Client: The site that interests me has an arginine at the far end of a helix rich in aspartates. It belongs to RsmD, a 16S rRNA guanine methyltransferase from Campylobacterales, and my binder is a 65-residue miniprotein.

The target: MSKIFTTISSGKFKGKKLELPSLKTTRSTKSIVKGSFFDTLRNDLRGKVFIEGFGGSAVMACEALSNGALSAVAIEKDKAAFALTRKNMQSIDEINLKAVNADSFLVLPDIIASQKSPVLLYLDPPFDIRDGFDDIYDKLLTLIIRVQKDKIFMIVFEHISSFKFPENIGDFALLKTKKFGATTLSYFG

The starting binder: MERYMTDDQAEKLFEAVFARPRTDEEVARVLRNLGKDYPGQREALARIAARVYERMKRLWEARAQ

Modelled complex:
Amino acid sequence: MSKIFTTISSGKFKGKKLELPSLKTTRSTKSIVKGSFFDTLRNDLRGKVFIEGFGGSAVMACEALSNGALSAVAIEKDKAAFALTRKNMQSIDEINLKAVNADSFLVLPDIIASQKSPVLLYLDPPFDIRDGFDDIYDKLLTLIIRVQKDKIFMIVFEHISSFKFPENIGDFALLKTKKFGATTLSYFG
Amino acid sequence: MERYMTDDQAEKLFEAVFARPRTDEEVARVLRNLGKDYPGQREALARIAARVYERMKRLWEARAQ
């Protein structure tokens, strides 16, 4: 079975390869969505810690560091998937990329509170069709109410376009949405 | 390891959760799921949810006119 790769698109590590799962069991970031995210926020990465809450292969975290984030964290709950998360991040920068094997719904508030620099939080949770999309989004709302507001520069959700976040989640306001067919990015600040 | 949510956090949560119309069954599901994570606060969260739900329901109904 051949390994599948993607490439860091720009910045310090442009051209470095990241391994993707051979059989994708989680939703992967499409090239156009990644491109739009970094076109929107590339100039804001300097001075920020990037946190990818549902890490997978850590493509967004690695790209963020490549484009000027101070450091990046990727959190992956599944132990088998985490081995890939860690391998990819270690292959790029063992010091400034940190892989965490944990449940983001449990650990994110503490991880965010421990940061000394403002956080750019990227959230693309996996879906379990048996639980329905509303359950995962209500869990995200509950999570966001728990995070420390003054640690956050920006929260970005990658989500199914049929779901609409409210204009406010506690003290965070919806600033922008960008739709890419069935996938939407929603930016909160 | 019991989580805790302040009354202010709960109000803000339910304002976000009920920002769109929900059926009574969907409300019950939200509360069941929260009860798993906040077992010491089931009654308090249910009271806050009921108050916020009624406020938001009046807003949805006003917009429908």

Consultant: All the structures and outcomes here are computer predictions, not measurements. Each mutant is built on, and compared with, the incumbent, meaning the best design so far.

Client: With Arg3Leu, is binding to the target tightened or loosened?

Consultant: Tightened, by the look of the prediction. Arg3, in the binder's opening loop, sits near the target's Arg146, positive beside positive. Leucine removes that likely repulsion and lies against both Arg146 and the target's Leu106. This mutant becomes the incumbent.

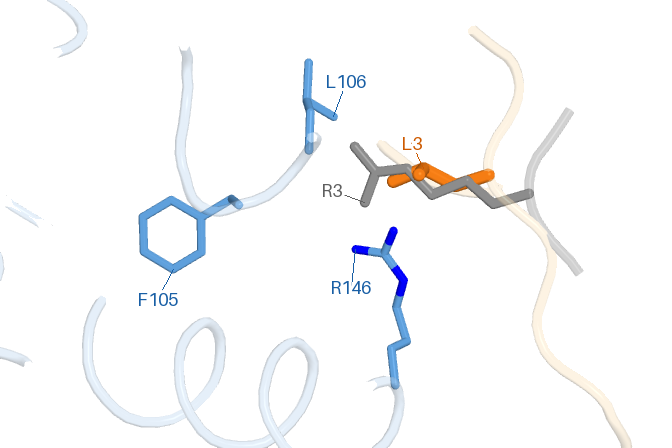
Arg3Leu, with the old side chain gray, the new one orange, and the target's Phe105, Leu106 and Arg146 blue. Throughout, dashed lines are the polar contacts of just the one model drawn; the description keeps to bonds found in a majority of the models.

Client: Compared with the incumbent, does a version with Met5Thr, Lys12Val, Leu13Trp and Arg22Lys bind better?

Consultant: No, predicted binding declines sharply, and no reliable complex emerges. In the incumbent's first helix, Lys12 forms a salt bridge with the target's Asp171, while Leu13 rests on its Leu141, Thr142 and Ile145. Valine cannot make that bridge and tryptophan may be too bulky, but four replacements share the blame.

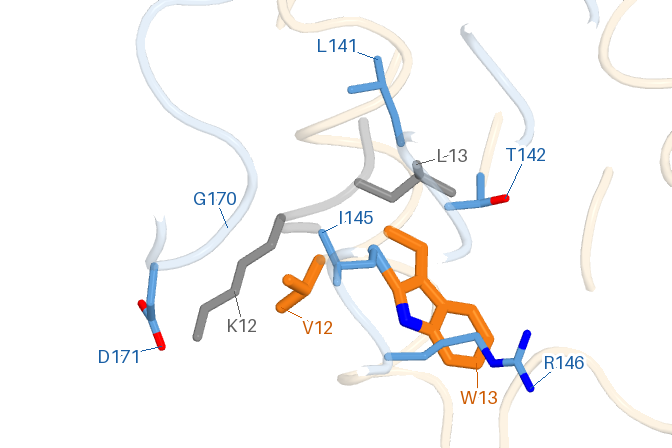
Leu13Trp and Lys12Val beside the target's Leu141, Thr142, Ile145 and Asp171.

Client: Is binding impaired by Ala16Glu with Tyr38Trp?

Consultant: Yes, badly impaired in the model. Trp38, in a binder loop, keeps tyrosine's contact with the target's Thr142 and adds Arg146. But Glu16, in the first helix, presses on the target's Leu141, which alanine only grazes. A charge in that greasy spot could be costly, though the tryptophan cannot be cleared.

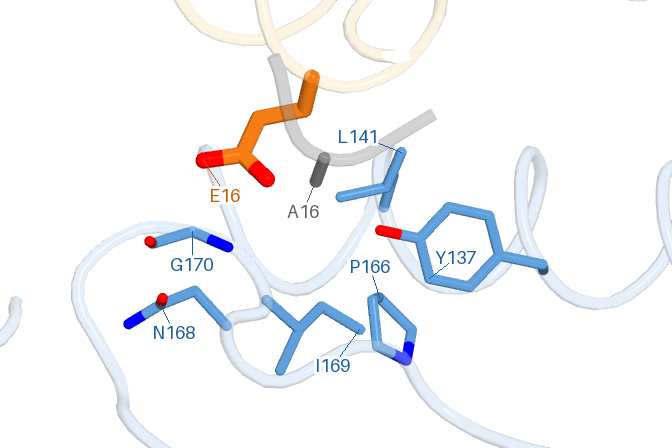
Ala16Glu among the target's Leu141, Pro166, Asn168 and Ile169.

Client: If Lys12Asn, Leu13Glu, Ala16Gly and Arg29Glu were made, would you call the result a stronger or weaker binder?

Consultant: Much weaker, as predicted, with no dependable placement. Leu13's hydrophobic contact gives way to a charge, Lys12's bridge goes, and glycine may loosen the helix. In the second helix, Arg29, which pairs with the target's Asp135, reverses its charge. Any of these could hurt.

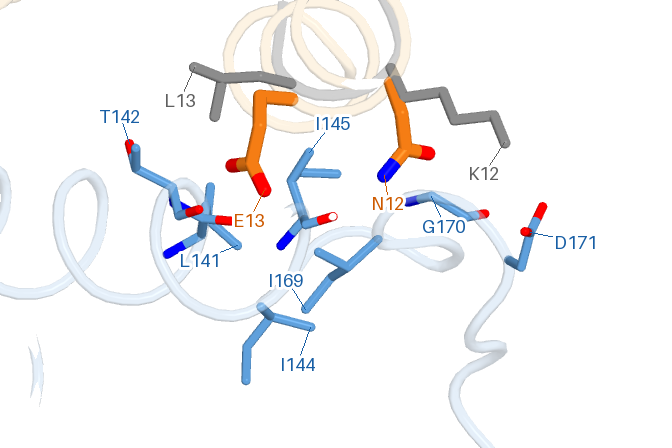
Leu13Glu and Lys12Asn, overlaid on the earlier pose, near the target's Leu141, Ile145 and Asp171.

Client: Tag the mutant with Glu15Thr and Val17Met as better, worse or a tie.

Consultant: Better, the model says. Both sit in the first helix, where position 15 has no lasting target contact either way. Val17 only skims the target's Asp138 and Leu141, whereas the longer methionine settles against Asp138. That may explain the gain, although neither replacement is isolated and the binder's Leu3 loses the target's Leu106. Both carry forward.

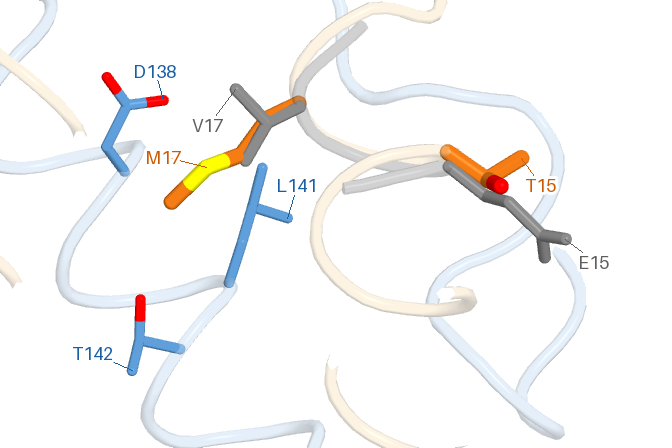
Val17Met and Glu15Thr, with the target's Asp138, Leu141 and Thr142.

Client: Do Met17Thr and Leu34Val tighten or loosen binding?

Consultant: They loosen it greatly, it appears, as the model finds no convincing complex. Threonine lacks Met17's reach toward the target's Asp138, and valine shortens a second-helix residue that brushes the target's Thr142. Both branch close to the backbone, which helices tend to dislike.

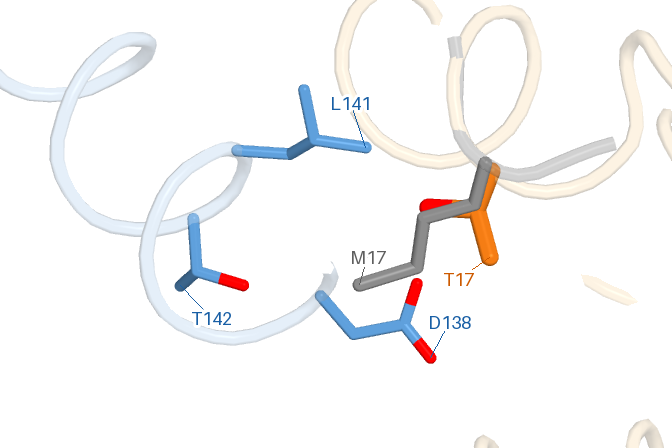
Met17Thr, overlaid on the earlier pose, with the target's Asp138, Leu141 and Thr142.

Client: Does the Met56Glu version improve on the incumbent?

Consultant: No, predicted binding is on a par. Position 56, in the third helix, makes no sustained target contact with either side chain. The binder's Ala16 settles against the target's Leu141, without evident benefit. The incumbent stays.

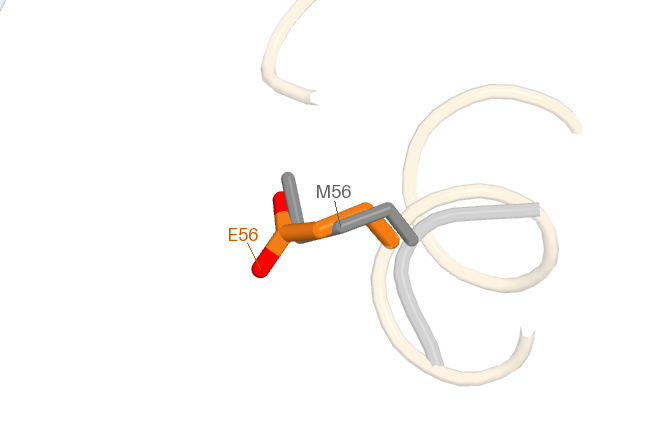
Met56Glu, with no target residue close enough to draw.

Client: Do Gln9Val, Arg22Asn, Asn33Arg and Leu34Phe impair binding?

Consultant: Yes, severely in the prediction, which yields no trustworthy pose. The incumbent's Gln9 lies on the target's Ile145, and its loop residue Arg22 bridges to the target's Asp138, a charge pairing asparagine cannot supply. Positions 33 and 34, lightly touching the target's Asp135 and Thr142 respectively, both grow. Lost pairing and crowding are both plausible.

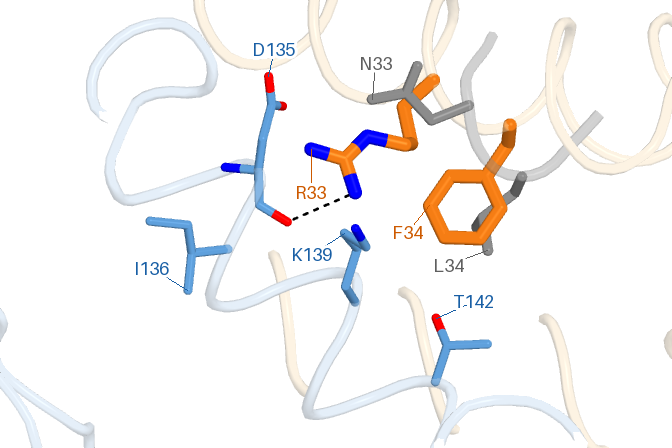
Asn33Arg and Leu34Phe near the target's Asp135, Lys139 and Thr142.

Client: Would Met17Ala, Arg22Leu, Arg29Asn and Tyr38His make a stronger or weaker binder?

Consultant: A far weaker one is expected, with no credible docking. The arginines that pair with the target's Asp138 and Asp135 both disappear, along with Met17's packing, while Tyr38's light contact is entrusted to a smaller ring. Stripping positive charge from opposite an acidic patch probably contributes.

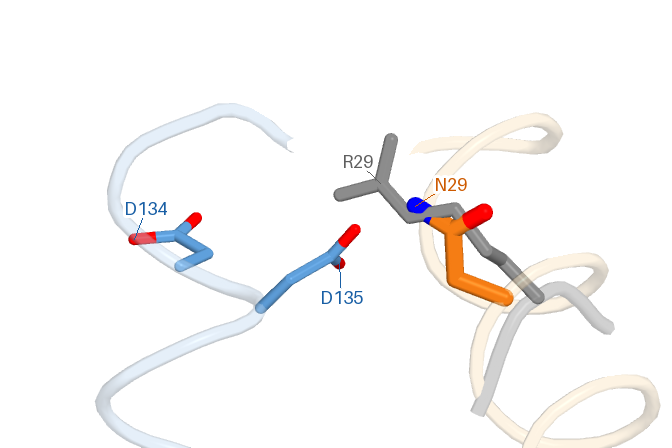
Arg29Asn, overlaid on the earlier pose, beside the target's Asp134 and Asp135.

Client: Better, worse or a tie for Tyr38Phe, Gln41Asp, Ala44Met and Met56Glu together?

Consultant: Better, as computed. Tyr38 only grazes the target's Thr142 and Arg146 in the incumbent, while phenylalanine, lacking the hydroxyl, sits firmly on both. The binder's Arg29 loses its packing against the target's Asp135 but keeps the salt bridge. Positions 41, 44 and 56 make no regular target contact, so the ring is the likeliest cause, though unproven. All four join the incumbent.

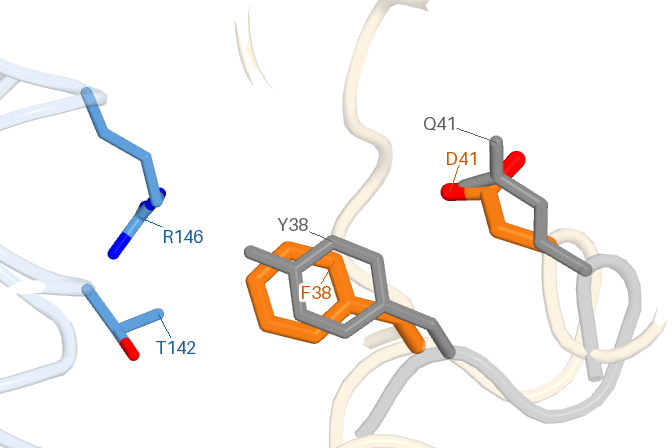
Tyr38Phe and Gln41Asp, with the target's Thr142 and Arg146.

Client: With Leu13Phe, is binding tightened or loosened?

Consultant: Greatly loosened, going by the prediction, and no well-defined complex remains. This single replacement keeps the position hydrophobic, so shape seems to matter. Leucine fits against the target's Leu141, Thr142 and Ile145, where a broad, rigid ring probably cannot.

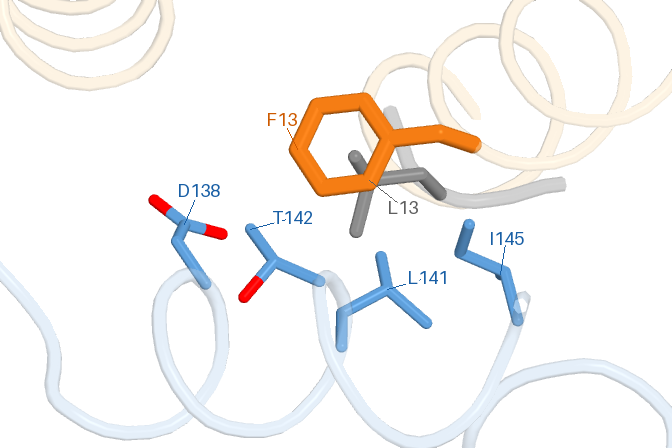
Leu13Phe facing the target's Asp138, Leu141, Thr142 and Ile145.

Client: Has the Glu26Leu version improved binding over the incumbent?

Consultant: No, modelled binding falls steeply. Glu26, in the second helix, lies near the target's Asp134, an apparent charge conflict, and leucine removes it while scarcely meeting that aspartate. The contacts do not explain the loss. Perhaps the glutamate helps position the binder's nearby arginines.

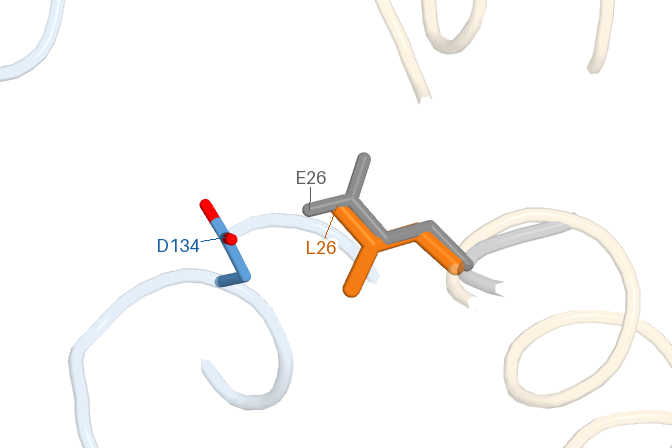
Glu26Leu beside the target's Asp134.

Client: Is binding impaired by Gln9Met?

Consultant: No, it is predicted to be preserved. Gln9, in the first helix, lies on the target's Ile145 and hydrogen-bonds to its backbone. Methionine gives up that bond but contacts both Ile145 and Arg146, and the binder's Arg20 gains the target's Phe163. The trade looks even, and Gln9 stays.

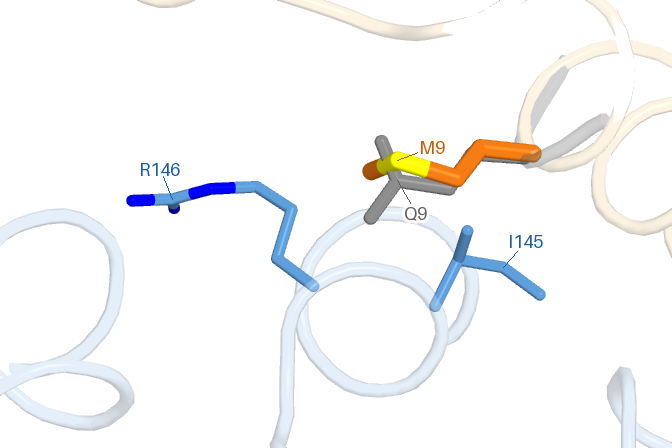
Gln9Met with the target's Ile145 and Arg146.

Client: With Met17Glu and Glu26Arg, would you call the binder stronger or weaker?

Consultant: Much weaker, by the model's account. Arg26 bridges to the target's Asp134 and Asp138, but the binder's Arg20 and Arg22 lose their bridges to those same residues. Glu17 also puts a negative charge beside Asp138, where methionine lies now. A new bridge from the binder's Asp37 to the target's Lys139 does not rescue it. Repulsion and displaced pairings may both matter.

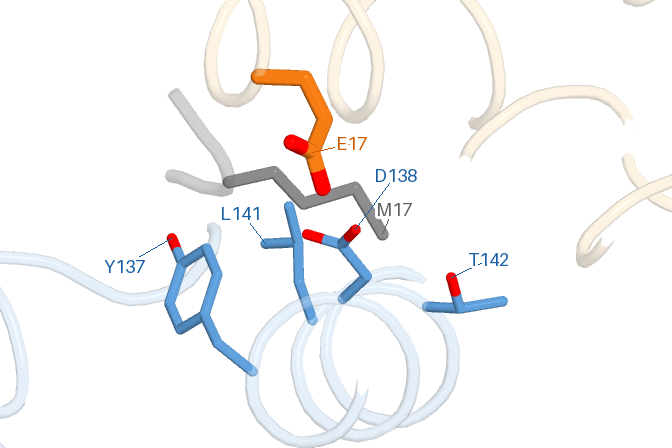
Met17Glu near the target's Tyr137, Asp138, Leu141 and Thr142.

Client: How would you tag Ala16Val, Met17Ala, Arg22Pro and Glu56Asn: better, worse or tie?

Consultant: Worse by a wide margin in the prediction, with no settled binding mode. Valine adds bulk where Ala16 already meets the target's Leu141. Alanine and proline remove Met17's packing and Arg22's bridge, both made with the target's Asp138. Position 56 is away from the interface, so the other three are likelier culprits.

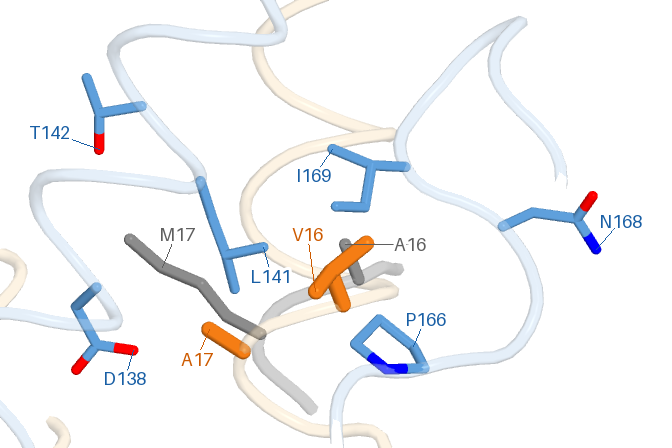
Met17Ala and Ala16Val, overlaid on the earlier pose, with the target's Asp138, Leu141 and Ile169.

Client: Does Phe38Leu tighten or loosen binding?

Consultant: It loosens predicted binding considerably. Leucine keeps the target's Thr142 but loses its Arg146. A flat aromatic face suits an arginine side chain, and this lone replacement suggests that being hydrophobic is not enough here.

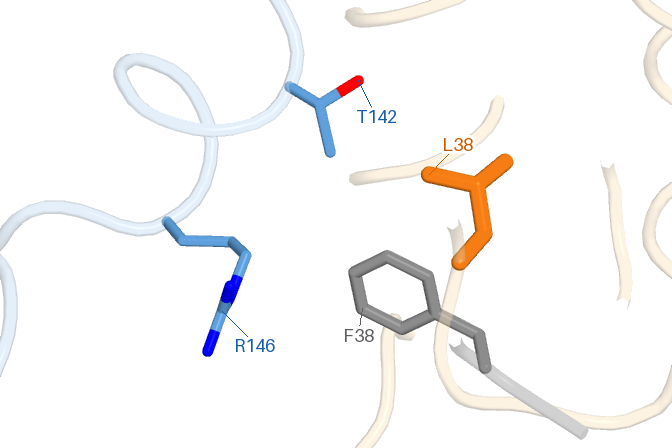
Phe38Leu with the target's Thr142 and Arg146.

Client: Against the incumbent, does Leu3Arg with Arg20Lys improve binding?

Consultant: No, computed binding declines. Lys20 keeps the loop's salt bridge to the target's Asp134, while Arg3 only brushes the target's Leu106 and Arg146, losing leucine's snug contact with the latter. The opposite replacement helps on its own, so position 3 is the likelier cause, though lysine may contribute.

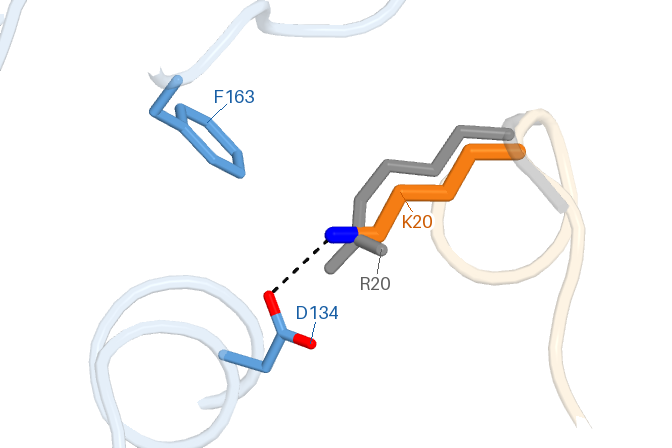
Arg20Lys with the target's Asp134 and Phe163.

Client: Which design comes out best overall?

Consultant: The incumbent, carrying Arg3Leu, Glu15Thr, Val17Met, Tyr38Phe, Gln41Asp, Ala44Met and Met56Glu. It is predicted to bind far better than the starting design, with a confidently modelled interface.

Its sequence: MELYMTDDQAEKLFTAMFARPRTDEEVARVLRNLGKDFPGDREMLARIAARVYEREKRLWEARAQ

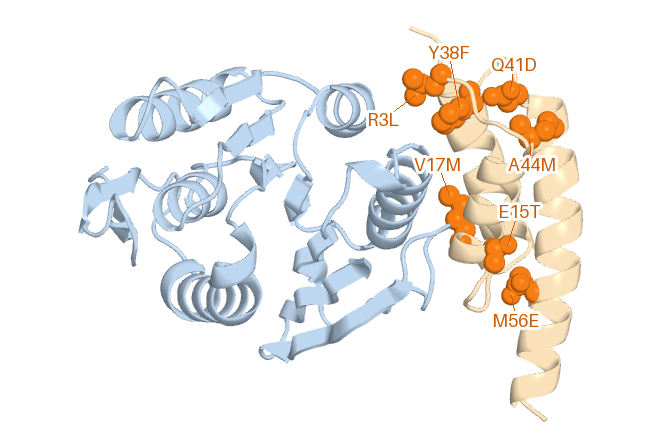
The final complex, with the target pale blue, the binder pale orange, and side chains that differ from the start as orange spheres.

Client: So what does this target want from a binder?

Consultant: The predictions favor a closely fitted nonpolar center with positive charges around it. The binder's Leu13 covers the target's Leu141, Thr142 and Ile145, supported by a small Ala16, a long, uncharged Met17 and Leu34. At the target's Arg146, they favor leucine at binder position 3 and phenylalanine at 38, while position 9 accepts glutamine or methionine.

The binder's Lys12, Arg20, Arg22 and Arg29 pair with the target's Asp171, Asp134, Asp138 and Asp135, respectively. These look worth keeping, although none is changed alone.

The predictions argue against a ring at binder position 13, arginine at 3, leucine at 38 and, less certainly, acids at 16 or 17. They also favor keeping the binder's Glu26, even though it sits beside a like charge.